# Fitting a minibinder to a tRNA intron endonuclease

How can one small protein satisfy a strand's backbone, an oily patch and charged loops all at once? That is the problem posed by this site on the tRNA intron endonuclease catalytic domain-containing protein of a Micrarchaeota archaeon. The 71-residue binder starts with its second strand paired to a target strand and its helix lying across the neighboring surface.

Target sequence: MGEKGGGAGNRDLRIEDVHMGKLEGEFFIEDDESKIERLELIGAGVREGEILKLPLIEAAYFEGKGFLGSGKSEGELLELAASSDSLATEKFAVLKHLRDKGYIVRDGEGKSDFMRIYRKGIRIGEDRSESVVKVLREGEKPELAPDLEKAGRMRKALVYAFVGKEGGILFVKAYRVGFD

Starting binder: MRLRALDDNGRVILELDAELVDEDDDEEARKKSKRKLRAMLRRIIAAALELEATAVEADDDSPVPVLSASR

All structures and changes in binding here are computed, not measured. Each trial modifies the best design so far and is compared with it. Residues numbered up to 71 are the binder's, and higher numbers are the target's.

## Trial 1

Problem: Strand residues Leu14 and Ala18 graze the target near Arg176 and Val172, respectively, while helix residue Met40 rests against Glu138, Phe162 and Leu170. Is the L14V, A18M, M40K variant expected to keep, gain or lose binding?

Solution: Likely to lose it, so it is dropped. No reliable pose emerges, which leaves the cause uncertain.

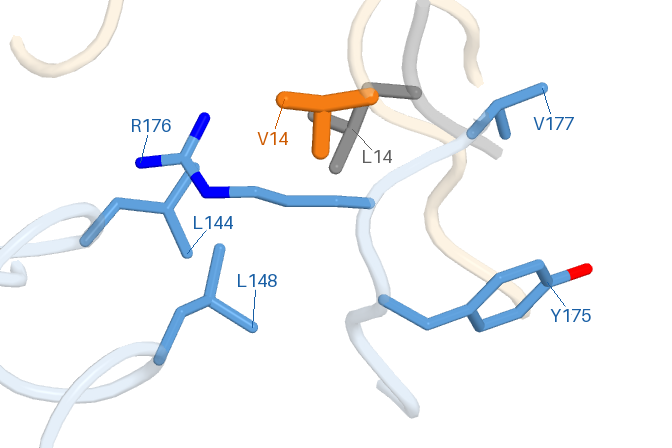
L14V near target Leu144, Leu148 and Arg176, with the old side chain gray, the new one orange and target residues blue. Throughout, dashed lines are the polar contacts of just the one model drawn; a bond that most other predictions lack is treated as absent in the text.

## Trial 2

Problem: Strand residue Leu16 touches the target's Val172 and Ala174. How is predicted binding affected by L16F?

Solution: Positively, and the substitution is kept. Phe16 retains those contacts and reaches Leu144, although helix residue Ala47 leaves Pro142. The larger ring probably fills this hydrophobic space better.

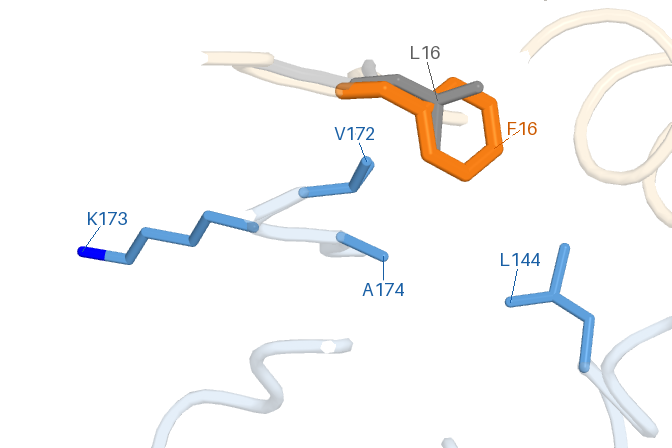
L16F beside target Leu144, Val172 and Ala174.

## Trial 3

Problem: On the binder's strands, Arg2 brushes Tyr175, Ala18 skims Leu170 through Val172, and Glu19 pairs backbones with Phe171. Do R2H, A18F and E19D weaken the predicted interaction?

Solution: Yes, and they are discarded. His2 loses touch with the target, Phe18 meets Leu170 and Val172, and Asp19 keeps the pairing. These contacts do not clearly explain the loss.

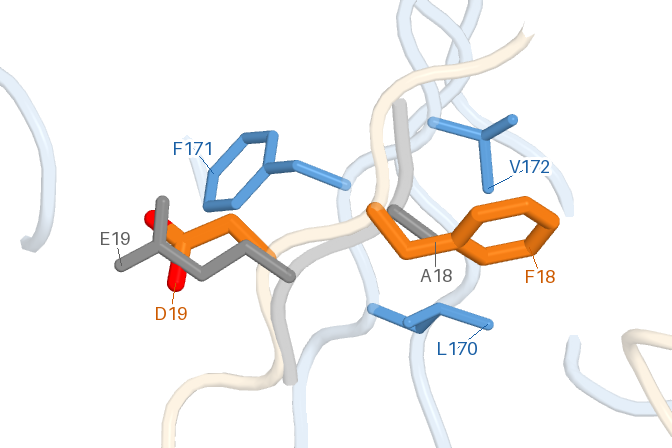
E19D and A18F near target Leu170, Phe171 and Val172.

## Trial 4

Problem: In the helix, Lys36 touches Glu138, Leu37 touches Leu170, and Met40 touches both plus Phe162. Should we expect K36R, L37F and M40Q to preserve, raise or lower binding?

Solution: A large gain is predicted, and all three are kept. Arg36 forms salt bridges with Glu138 and Glu166, while Phe37 covers Phe162, Gly168 and Leu170. Gln40 hydrogen-bonds to the backbone of Gly139 and Glu140, still touching Phe162 and Leu170. Binder Leu41 also meets Leu170. Charge, ring and amide each seem suited to their surroundings, but the credit cannot be divided.

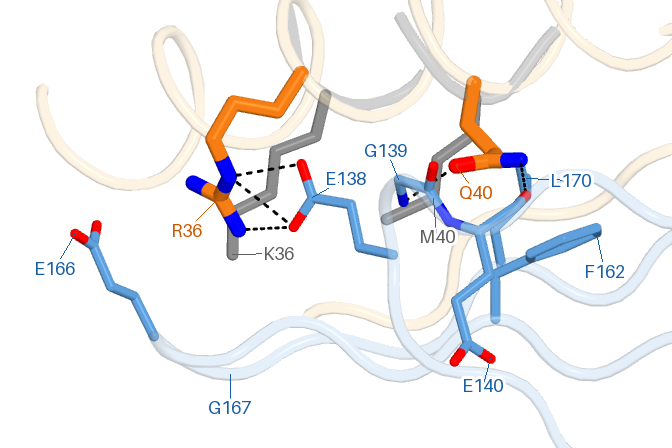
M40Q and K36R near target Glu138, Gly139, Glu140 and Glu166.

## Trial 5

Problem: Loop residue Pro65 has no lasting contact with the target. What does P65E do to modelled binding?

Solution: Very little, and it is not adopted. Glu65 also stays off the target, which probably explains the indifference.

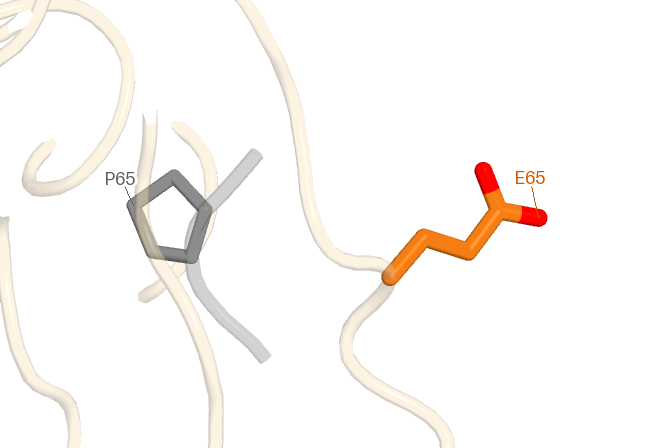
P65E, with the old binder laid onto the new pose and no target residue close enough to draw.

## Trial 6

Problem: Strand residue Leu14 leans on Arg176. In the helix, Lys32 grazes Glu166 and Leu41 touches Leu170. Are L14F, K32I and L41A predicted to weaken the interaction?

Solution: Yes, so they are dropped. Phe14 adds Leu148, but Ile32 and Ala41 lose the target, and Phe37 leaves Phe162. Thinner coverage of the oily patch may outweigh the gain.

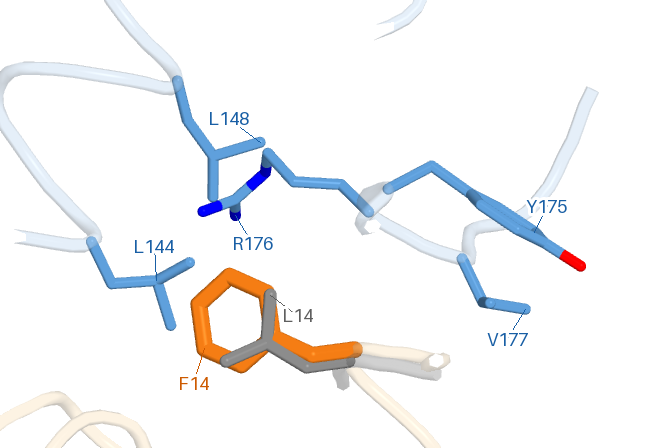
L14F near target Leu148 and Arg176.

## Trial 7

Problem: Strand residue Glu19 pairs with Phe171. In the helix, Gln40 bonds to the Gly139 and Glu140 backbone, and Ile44 contacts Pro142, Phe162 and Val172. Is the E19Y, Q40D, I44Y variant expected to keep, gain or lose binding?

Solution: Likely to lose a great deal, and it is rejected. Tyr19 adds side-chain contact with Phe171, but Asp40 loses the hydrogen bonds and sits near the like-charged Glu138. Tyr44 finds no stable partner. Repulsion and lost packing probably both contribute.

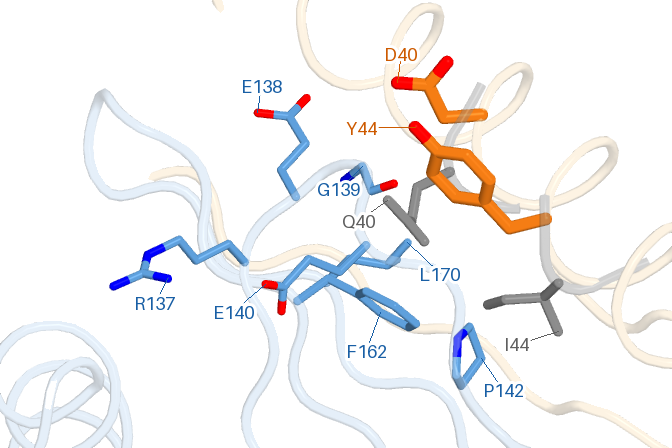
I44Y and Q40D near target Glu138, Pro142 and Phe162.

## Trial 8

Problem: Along the strand, Phe16 contacts Leu144, Val172 and Ala174, and Leu20 contacts Leu170. Val21 touches His97 and Phe171 and pairs with Ile169. How is predicted binding affected by F16L, L20I and V21W?

Solution: Negatively, so none is kept. Trp21 adds contacts, including a hydrogen bond to His97, but Leu16 gives up Leu144 and Ile20 only skims Leu170. Reversing trial 2 plausibly accounts for part of the loss.

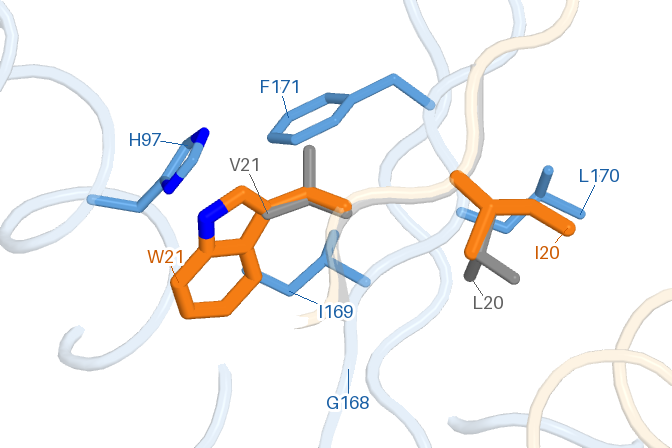
V21W and L20I near target His97, Ile169, Leu170 and Phe171.

## Trial 9

Problem: Strand residues Asp17 and Leu20 pair with Lys173 and touch Leu170, respectively, while Gln40 bonds to the target's loop backbone. Do D17N, L20M and Q40L weaken the modelled interaction?

Solution: Yes, greatly, and they are discarded. Asn17 and Met20 preserve their contacts. Leu40 touches Glu138, Phe162 and Leu170, but its side chain cannot hydrogen-bond, and Phe37 leaves Phe162 and Gly168. The missing amide is a likely contributor.

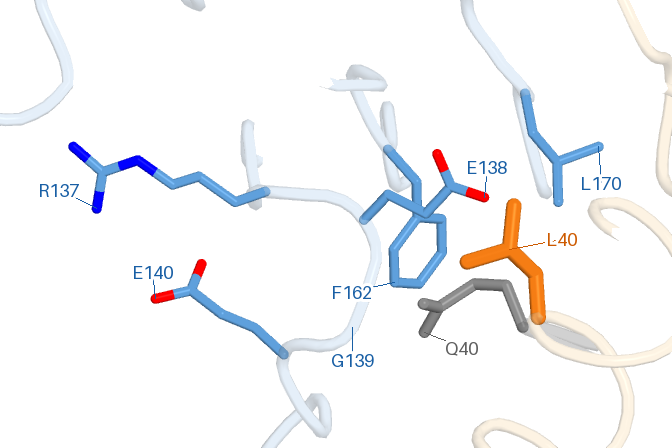
Q40L near target Glu138, Gly139, Glu140 and Phe162.

## Trial 10

Problem: Leu20 rests on Leu170, Val21 touches His97 and Phe171, and Arg36 bridges to Glu138 and Glu166. Should we expect L20E, V21L and R36K to preserve, raise or lower binding?

Solution: A large loss is predicted, and they are dropped. Leu21 keeps valine's contacts, but Glu20 only brushes Leu170 and Lys36 loses Glu166. Phe37 and Leu41 also shed contacts, suggesting that the hydrophobic cluster loosens.

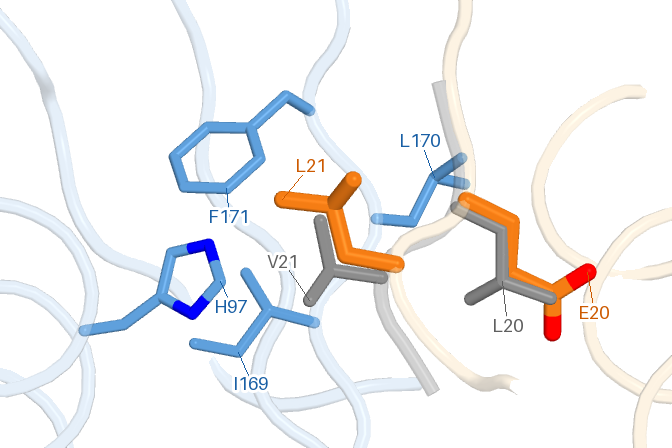
V21L and L20E near target His97, Leu170 and Phe171.

## Trial 11

Problem: Strand residue Phe16 sits among the target's Leu144, Val172 and Ala174. What does F16H do to modelled binding?

Solution: It lowers it sharply, so Phe16 stays. The pose is too uncertain to interpret, but a smaller, polar ring probably suits these nonpolar neighbors poorly.

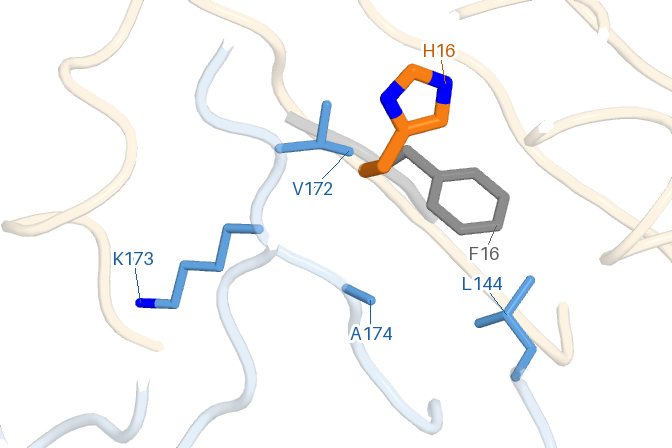
F16H beside target Leu144, Val172 and Ala174.

## Trial 12

Problem: Val21 touches His97 and Phe171, loop residue Glu23 grazes His97, and helix residue Glu50 forms a salt bridge with Lys141. Are V21Q, E23L and E50Y predicted to weaken the interaction?

Solution: Yes, and they are rejected. Gln21 keeps its contacts, Leu23 skims Gly168, and Asp22 gains backbone pairing with Gly168. Tyr50 loses the salt bridge, a plausible but unisolated cause.

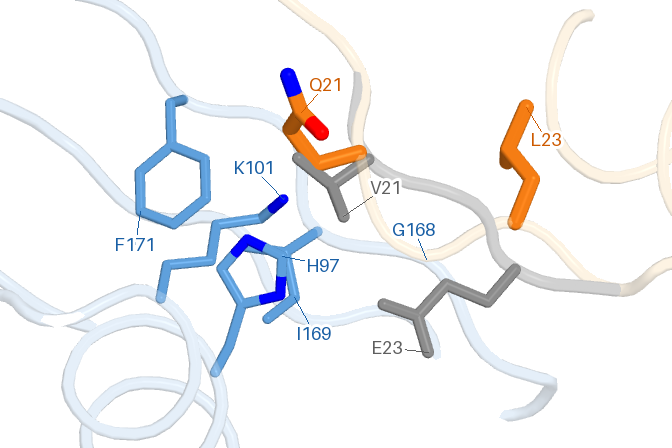
V21Q and E23L near target His97, Gly168 and Phe171.

## Trial 13

Problem: Strand residue Glu15 pairs with Tyr175 and lies against it and Val177. Is the E15M variant expected to keep, gain or lose binding?

Solution: Likely to keep it, and it is not adopted. Met15 makes the same contacts, and binder Arg2 gains a hydrogen bond to Tyr175. The negative charge appears dispensable.

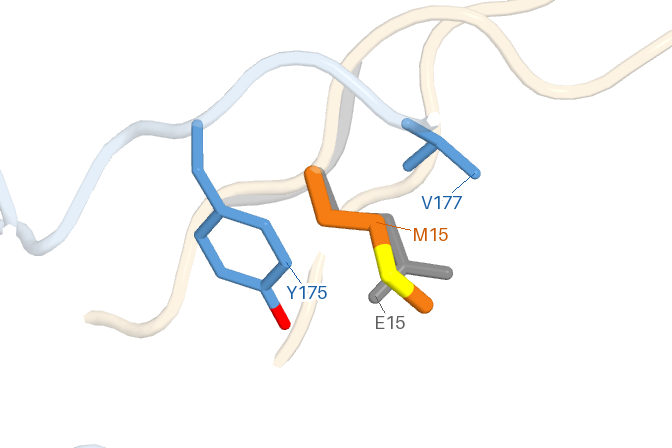
E15M beside target Tyr175 and Val177.

## Trial 14

Problem: Val21 touches His97 and Phe171, Glu23 brushes His97, and helix residue Arg43 lies against Gly139. How is predicted binding affected by V21L, E23H and R43G?

Solution: Very negatively, so none is kept. Leu21 trades Phe171 for Ile169, His23 and Gly43 lose the target, and Phe37 and Leu41 shed contacts. Glycine may destabilize the helix that carries them.

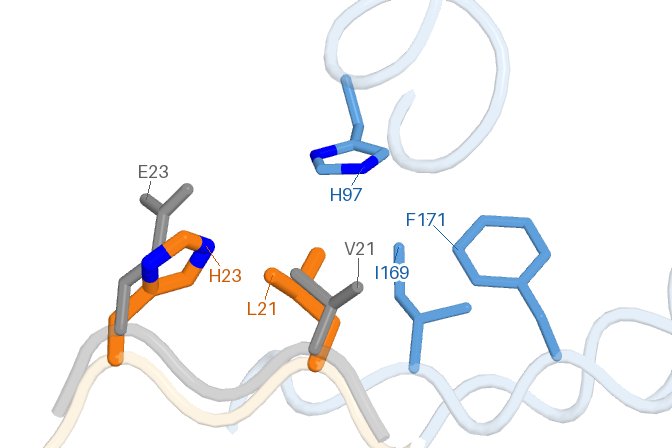
V21L and E23H near target His97, Ile169 and Phe171.

## Trial 15

Problem: Loop residue Val12 touches Val177, while strand residues Leu14 and Leu20 touch Arg176 and Leu170, respectively. Do V12I, L14H and L20A weaken the modelled interaction?

Solution: Yes, severely, and they are dropped. Ile12 and His14 retain their partners, but Ala20 scarcely reaches Leu170 and Phe37 leaves Phe162. Alanine may be too small to support this cluster.

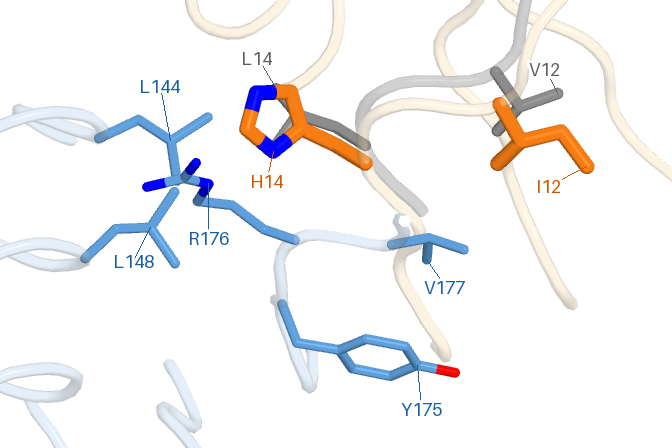
L14H and V12I near target Arg176 and Val177.

## Trial 16

Problem: Glu19 pairs with Phe171, Leu20 contacts Leu170, and Phe37 covers Phe162, Gly168 and Leu170. Should we expect E19Q, L20R and F37K to preserve, raise or lower binding?

Solution: A loss is predicted, and they are discarded. Gln19 keeps the pairing, Arg20 only grazes the target, and Lys37 retains just Leu170. Charged side chains probably suit this oily patch poorly.

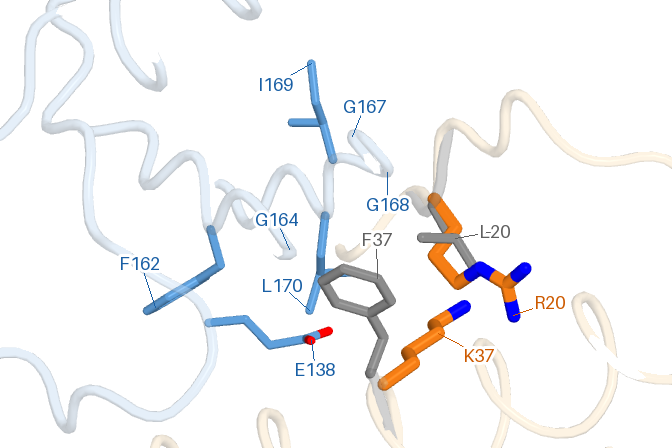
F37K and L20R near target Phe162, Gly168 and Leu170.

## Trial 17

Problem: Glu15 lies against Tyr175 and Val177, Glu23 brushes His97, and helix residue Ser33 skims Gly167. What do E15V, E23D and S33I do to modelled binding?

Solution: They improve it, and all are kept. Val15 still pairs with and touches Tyr175 but leaves Val177, Asp23 stays off the target, and Ile33 lightly meets Glu166 through Gly168. The contacts do not explain the gain well, though valine's preference for strands might help.

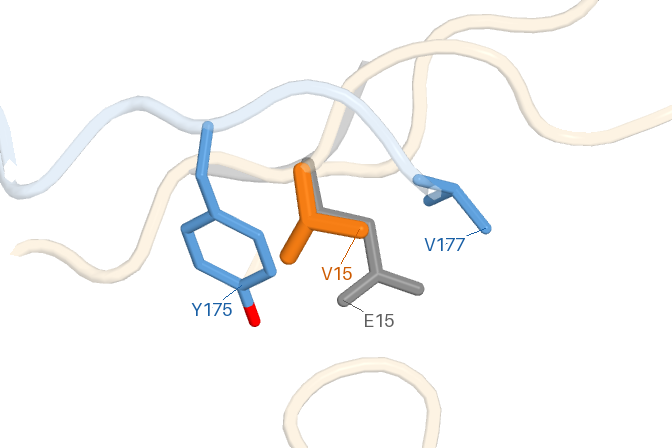
E15V beside target Tyr175 and Val177.

## Trial 18

Problem: Glu19 pairs with Phe171, Arg43 lies against Gly139, and loop residue Val64 has no lasting target contact. Are E19D, R43L and V64R predicted to weaken the interaction?

Solution: No, it is essentially unaffected, and they are not adopted. Asp19 keeps the pairing and Arg64 stays clear. Leu43 adds Lys141 while binder Leu51 leaves Leu144, changes that may offset each other.

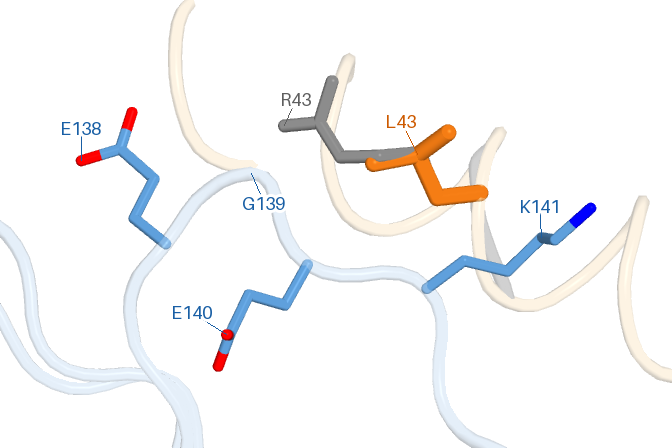
R43L near target Gly139 and Lys141.

## What this target wants

The best design comes from trial 17 and carries E15V, L16F, E23D, S33I, K36R, L37F and M40Q. Its modelled interface is confident, and it is predicted to bind far better than the start.

Final binder: MRLRALDDNGRVILVFDAELVDDDDDEEARKKIKRRFRAQLRRIIAAALELEATAVEADDDSPVPVLSASR

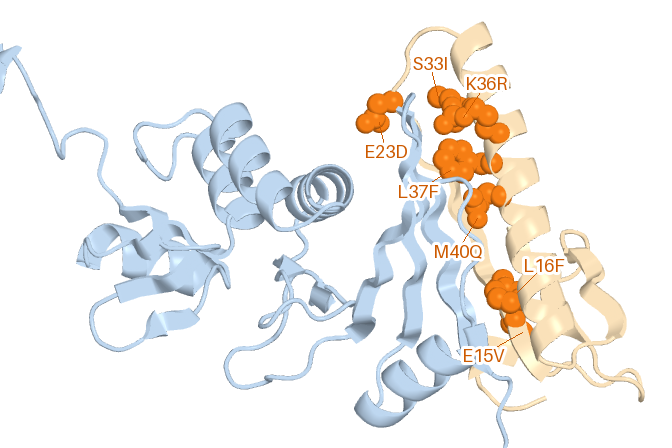
The final complex, with the target pale blue, the binder pale orange and side chains that differ from the start as orange spheres.

The predictions favor a binder strand whose residues 13, 15, 17, 19 and 21 pair backbones with the target from Val177 to Ile169. The best single-substitution evidence is at position 16, where phenylalanine outperforms leucine and histidine against Leu144, Val172 and Ala174.

Evidence elsewhere comes mostly from combined substitutions. It favors hydrophobic Leu20, Phe37, Leu41 and Ile44 over the patch around the target's Phe162 and Leu170, and a compact Val21 beside His97. At the polar rim, it favors Arg36 near Glu138, the neutral amide of Gln40 bonding to the loop backbone, and Glu50 opposite Lys141. Positions 15, 19, 43, 64 and 65 tolerate some variation.

The predictions argue against a polar ring at 16, charged or undersized side chains on the oily patch, aspartate or leucine at 40, tyrosine at 44, and glycine within the helix.